# A minibinder for a putative pterin-4-alpha-carbinolamine dehydratase from Gulosibacter

Target sequence: MARISTEEAQRAVPNWRVGEDGLEVDLKAKDFREAFDFLTKIAELAEAQQHHPDFNVRYNRIWLRVMSHDIQGLSDRDIRFAQAAETVIEESGLERS

Starting binder: MDYDNLTVDELEELFEKSEFDSLDELVEFIKLAFKVLFLVPGLSKEEMERVKEIKLRASDKFYEKHPNIEREPDITVFFPNN

Folding the sequences together gives this model.
């Protein structure tokens, strides 16, 4: 698993916040039900890819972070996850916050 | 009960045995519910809905006892073996 630079990652996922400690997004749902339903879809994605984001949820607000702990950095797994998650975000209609 | 391999039924059993007398107890239970959602392979839509309802009921149980505490606890879950 090759380490990926933050610059390369940012080009691959332009709508995500990119740092050496992960790829992050902050999202806002209408209410808790919508936030939970979104996280259910993220859980399905995580199972499919065998790669799990860290997250925080406070009622309707969600923070996701994906990184590769085994290399203590970013890898193709993180990019693949973030790109698939971007499709889920777009289909769910959650706002970026 | 094996908290590293909790099933939806075991989560519900834990809910039924829990009093939720403190916010810390509620927060830890909600973290377990999310871990079930993310780590139990092959959950059906019905099982995922059960997890959501169990979480909502746990929250109701705590806030019934603490009506002056705001209902929006900060829940953070990490997956360190990622």
């Amino acid at each position: 698993m090759a380490r990926i630079s933050t610059e390369e990652a940012q080009r691959a996922v332009p709508n995500w916040r990119v740092g050496e400690d992960g790829l992050e997004v902050d999202l806002k749902a209408k209410d808790f039900r919508e936030a939970f339903d979104f996280l259910t879809k993220i859980a399905e994605l995580a199972e499919a890819q065998q790669h799990h984001p860290d997250f925080n949820v406070r009622y309707n607000r969600i923070w996701l972070r994906v990184m590769s702990h085994d290399i203590q950095g970013l890898s193709d797994r993180d990019i693949r996850f973030a790109q698939a998650a971007e499709t889920v975000i777009e289909e769910s209609g959650l706002e970026r916050s | 009960m094996d908290y590293d391999n909790l099933t939806v039924d075991e989560l519900e059993e834990l809910f039924e045995k829990s009093e939720f007398d403190s916010l810390d107890e509620l927060v830890e239970f909600i973290k377990l519910a999310f871990k079930v959602l993310f780590l139990v392979p092959g959950l059906s839509k019905e099982e995922m809905e059960r997890v959501k309802e169990i979480k909502l009921r746990a929250s109701d149980k705590f806030y019934e006892k603490h009506p002056n505490i705001e209902r929006e606890p900060d829940i953070t879950v990490f997956f360190p073996n990622n």

All structures and changes in binding described here were predicted by computer, and none was measured in an experiment.

## The target's helix and histidine loop

The first variant was Leu37Phe, in the binder's second helix, where leucine lay against the target's Phe36 and Thr40. It scored far below the starting design. No reliable complex emerged, which suggests that the space against this target helix was too tight for an aromatic ring.

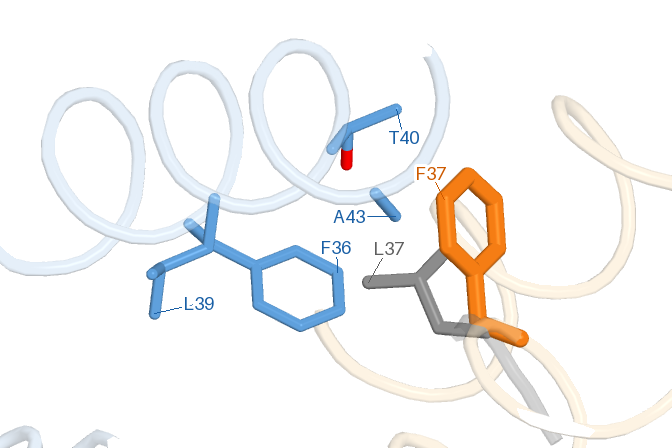
Leu37Phe beside the target's Phe36, Leu39, Thr40 and Ala43, with the old side chain in gray, the new one in orange and target residues in blue. Throughout, dashed lines are the polar contacts of just the one model drawn; the text goes by what most predictions agree on, which may be fewer bonds.

Lys52Ile+Asn82Gln changed two separate sites. Lys52, in the binder's third helix, touched the target's Phe36 and formed a salt bridge with Asp37, though it sat near the positive Arg33. The C-terminal Asn82 hydrogen-bonded to the target's His51, His52, Met67 and His69. This variant was predicted to bind more weakly than the starting design. Ile52 touched Arg33 and Phe36 but could form no salt bridge, while Gln82 gave up the bonds to His51 and Met67 and added others to His52 and Asp70. Either replacement could have been responsible.

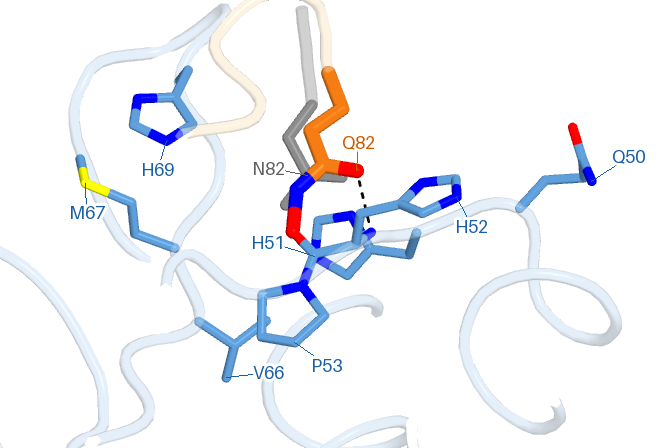
Asn82Gln with the target's His51, His52, Met67 and His69.

Met48Gln replaced a third-helix methionine that rested on the target's Thr40 and Glu44. The variant scored above the starting design and became the best design so far. Glutamine kept the Thr40 contact and hydrogen-bonded to Glu44, so an amide probably suited this polar patch better than a hydrophobic side chain of similar length.

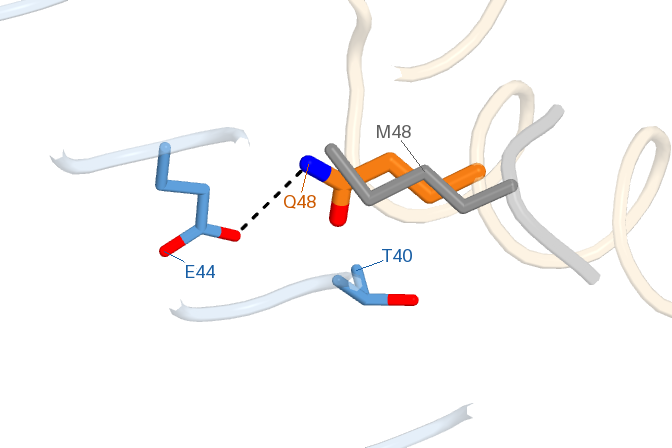
Met48Gln with the target's Thr40 and Glu44.

## The strand edge and adjoining loop

Val77Arg altered the binder's short strand, where valine paired its backbone with the target's Phe55 and also leaned on that residue. Predicted binding was much weaker than for the best design so far, and the binder found no dependable position. A long, charged side chain was probably a poor substitute for a compact, strand-favoring one at this hydrophobic spot.

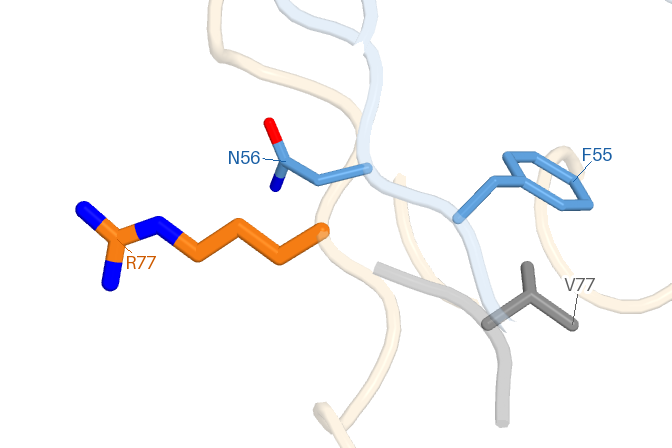
Val77Arg, laid onto the earlier design's pose, with the target's Phe55 and Asn56.

In the loop after the strand, Phe79His replaced a ring that nestled against the target's His52 and Phe55 while its backbone bonded to Asp54. The variant fell far below the best design so far. Its placement on the target was uncertain, perhaps because histidine, though aromatic, is smaller and much more polar.

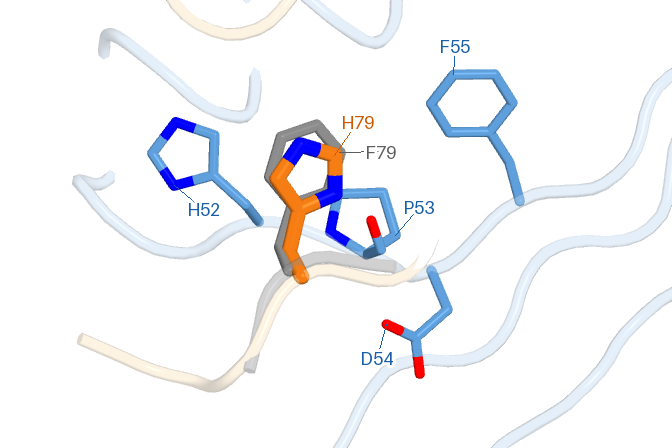
Phe79His with the target's His52, Pro53, Asp54 and Phe55.

Phe79Val put a small, branched side chain in place of the same ring between the target's His52 and Phe55. It too was predicted to bind much more weakly. With no convincing complex here either, hydrophobicity alone seemed insufficient, and valine may have been too short to fill the site.

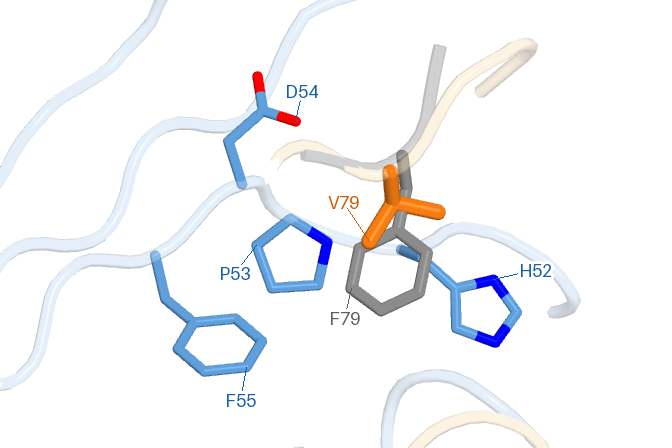
Phe79Val with the target's His52, Pro53, Asp54 and Phe55.

Ile75Val shortened a strand residue that touched the target's Val57 and made backbone hydrogen bonds to Asn56 and Val57. Tighter binding was predicted, and the replacement was carried forward alongside Gln48. Valine kept both bonds but lost the packing against Val57, and the binder's Glu72 lost a backbone bond to the target's Arg58. These contacts did not explain the gain.

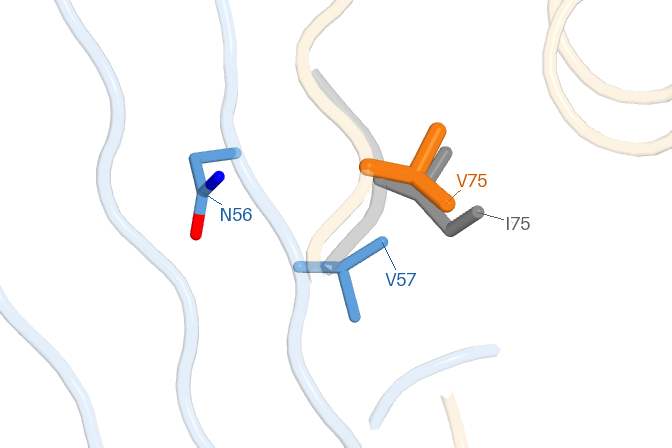
Ile75Val with the target's Asn56 and Val57.

## Around the target's Phe55 and His52

Phe34Tyr added a hydroxyl to a second-helix ring surrounded by the target's Phe36, Leu39, Phe55 and Val57. This variant scored far below the best design so far. No trustworthy arrangement was found, possibly because the hydroxyl was hard to accommodate among those hydrophobic residues in this version of the binder.

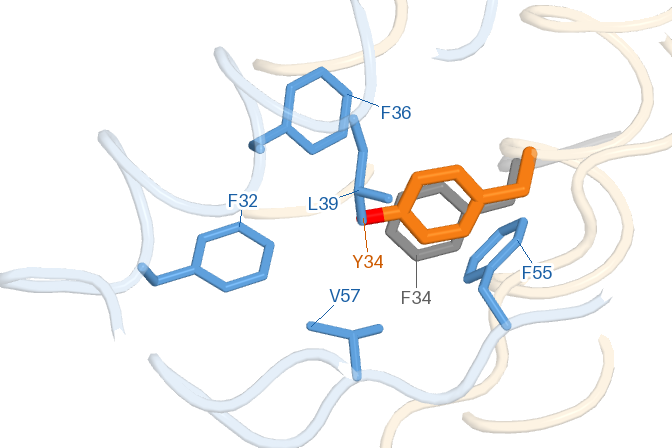
Phe34Tyr, laid onto the earlier design's pose, with the target's Phe32, Phe36, Leu39, Phe55 and Val57.

Phe79Met exchanged the ring on the target's His52 and Phe55 for a flexible chain. The variant was predicted to bind more weakly than the best design so far. Methionine kept the old contacts and reached Pro53, but the binder's Phe38 and Leu39 lost touch with the target's His52. Taken with histidine and valine, this suggested that position 79 needed hydrophobic bulk, best supplied by a flat ring.

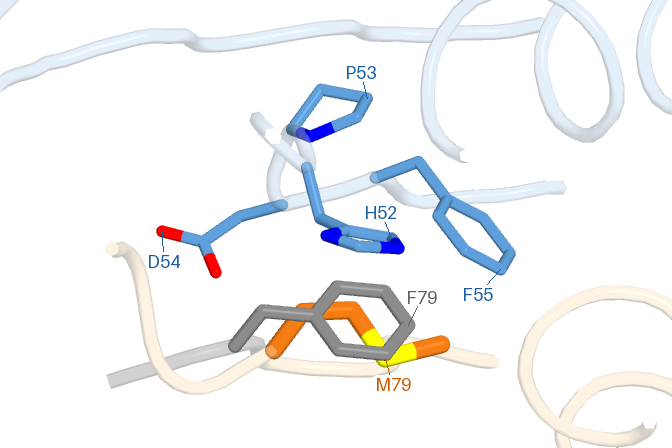
Phe79Met with the target's His52, Pro53, Asp54 and Phe55.

Pro80Ile changed the neighboring loop residue, which only grazed the target's His69. Its score dropped far below that of the best design so far. The complex could not be modelled with any certainty. Since proline made so little contact, its rigidity may have mattered more, holding the loop that carries Phe79 and Asn82.

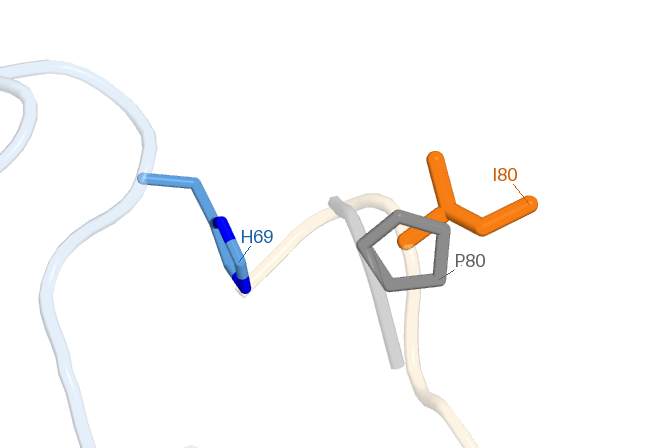
Pro80Ile with the target's His69.

Phe38Leu+Lys52Glu came next. Phe38, in the second helix, sat among the target's Ile42, Ala43, His52, Pro53 and Phe55, while Lys52 touched Phe36 and paired with Asp37. Much weaker binding was predicted, with no well-defined docking position. Leucine may have underfilled the pocket, and glutamate may have been repelled by Asp37, but the two effects could not be separated.

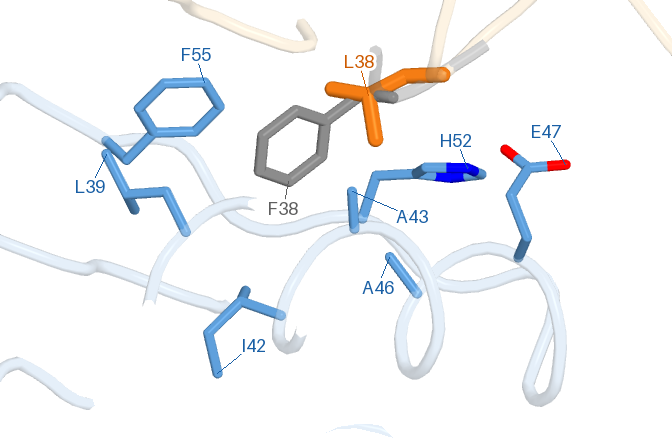
Phe38Leu with the target's Leu39, Ile42, Ala43, His52 and Phe55.

Phe34Tyr+Lys55Met combined the added hydroxyl, in the pocket formed by the target's Phe36, Leu39, Phe55 and Val57, with replacement of a third-helix lysine that lay on Phe32. The pair scored above the best design so far, and both replacements were kept. Tyr34 held all four pocket contacts, and Met55 touched both Phe32 and Phe36. The binder also gained salt bridges from Glu53 to the target's Arg33 and from Asp74 to Arg58, although Phe38 and Leu39 lost contact with the target's His52.

Because Phe34Tyr alone had fared badly in the same background, Lys55Met made the difference between those two variants, probably by covering the aromatic patch with an uncharged side chain. Lys55Met was not tried alone, so whether tyrosine helped or was merely tolerated remained unknown.

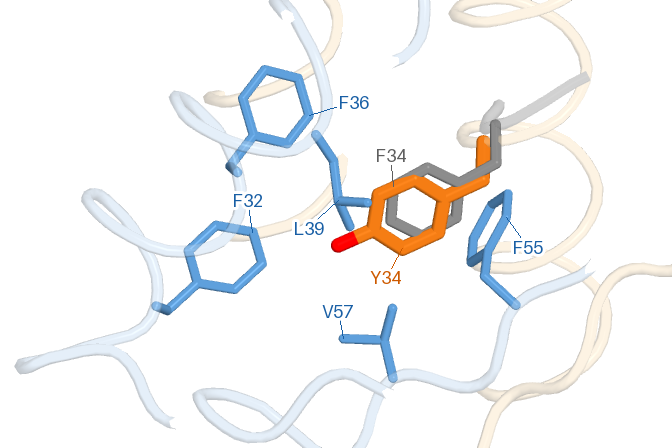
Phe34Tyr with the target's Phe32, Phe36, Leu39, Phe55 and Val57.

Tyr34Ile then removed the ring that contacted the target's Phe36, Leu39, Phe55 and Val57. The variant was predicted to bind much more weakly than the best design so far. Of those four partners isoleucine reached only Phe55, and the binder's Asp74 lost its salt bridge to Arg58. The pocket apparently needed the reach of an aromatic side chain.

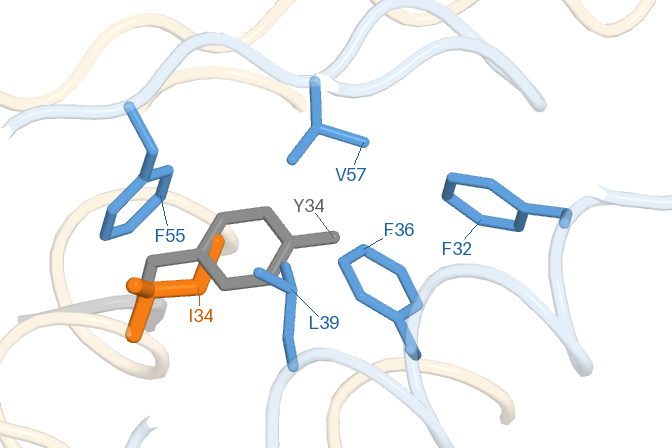
Tyr34Ile with the target's Phe32, Phe36, Leu39, Phe55 and Val57.

## The borders of the interface

Pro41Ala changed the loop after the binder's second helix, where proline just brushed the target's Glu47. It scored far below the best design so far. Alanine made the same faint contact and the binder's Lys45 even gained a salt bridge to Glu44, so the contacts did not account for the drop. Proline may have stiffened the turn in which Gly42 bonded to the target's Glu47.

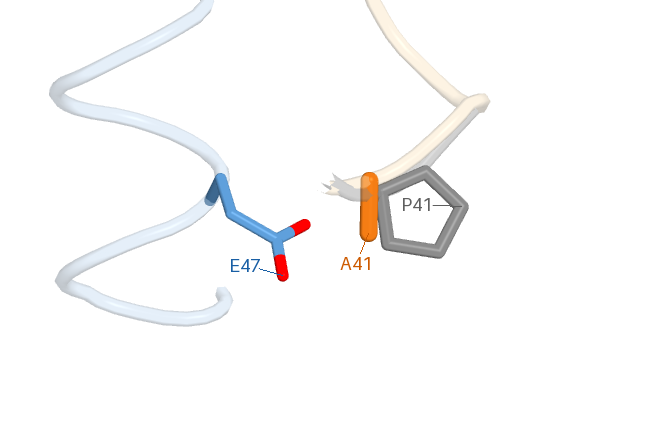
Pro41Ala with the target's Glu47.

Val75Gln+Thr76His altered adjacent strand residues. Val75 made backbone bonds to the target's Asn56 and Val57, and Thr76 hydrogen-bonded to Asn56. The prediction was for much weaker binding, and no settled complex was obtained. Losing two beta-branched residues may have destabilized the strand pairing, though neither replacement was tested separately.

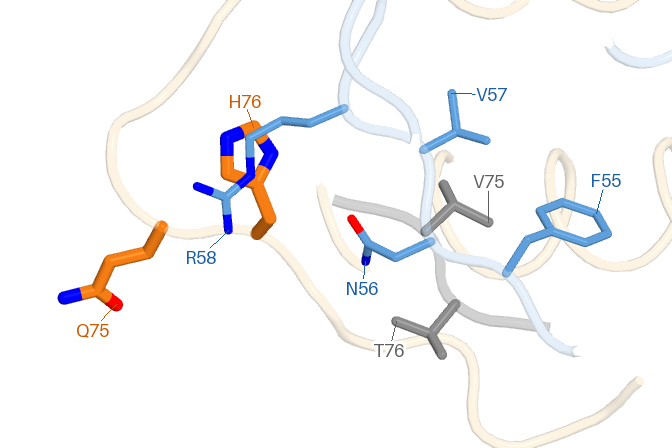
Val75Gln+Thr76His, laid onto the earlier design's pose, with the target's Phe55, Asn56, Val57 and Arg58.

Ser59Met lengthened a third-helix residue that had no consistent contact with the target. The variant was predicted to bind more tightly than the best design so far and took its place. Methionine reached the target's Phe32 and Tyr59, although the binder's Tyr34 lost its contact with Phe36. The longer side chain probably helped by covering aromatic surface that serine could not reach.

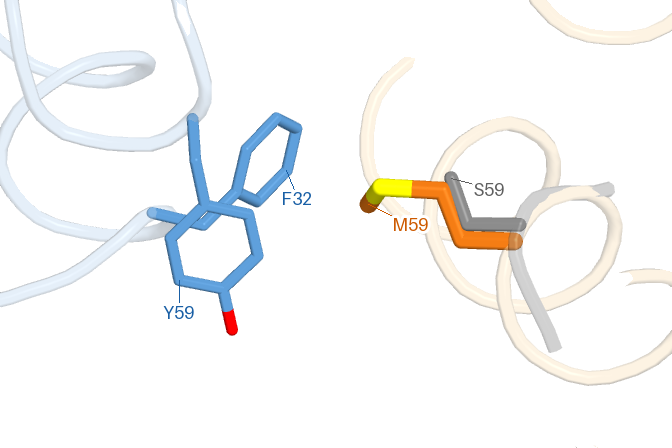
Ser59Met with the target's Phe32 and Tyr59.

## The resulting design

The best design overall carried Phe34Tyr+Met48Gln+Lys55Met+Ser59Met+Ile75Val. It scored far above the starting design, and its interface was predicted with confidence.

Final binder: MDYDNLTVDELEELFEKSEFDSLDELVEFIKLAYKVLFLVPGLSKEEQERVKEIMLRAMDKFYEKHPNIEREPDVTVFFPNN

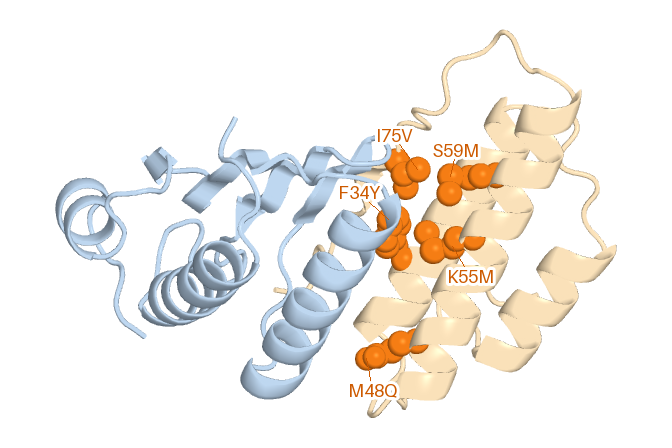
The whole final complex, with the target in pale blue, the binder in pale orange and the side chains that differ from the start as orange spheres.

## What the predictions favor against this target

The predictions favored aromatic binder residues around the target's Phe55: a ring at position 34, phenylalanine at 79, and probably phenylalanine at 38, which was changed only as part of a pair. Tyrosine at 34 scored well only alongside Met55. Along the target's helix, they favored leucine at 37, glutamine at 48 to bond with Glu44, and methionines at 55 and 59 to cover Phe32, Phe36 and Tyr59. Lys52 kept its salt bridge to Asp37, though its contribution was never isolated.

Against the target's strand from Phe55 to Val57, the preferred binder residues were small and beta-branched: Val75, Thr76 and Val77. The changes to avoid were a bulky ring at 37, a long charged side chain at 77, smaller or more polar residues at 79, and loss of the ring at 34. Replacing Pro41 or Pro80 was also heavily penalized, even though both made little contact with the target.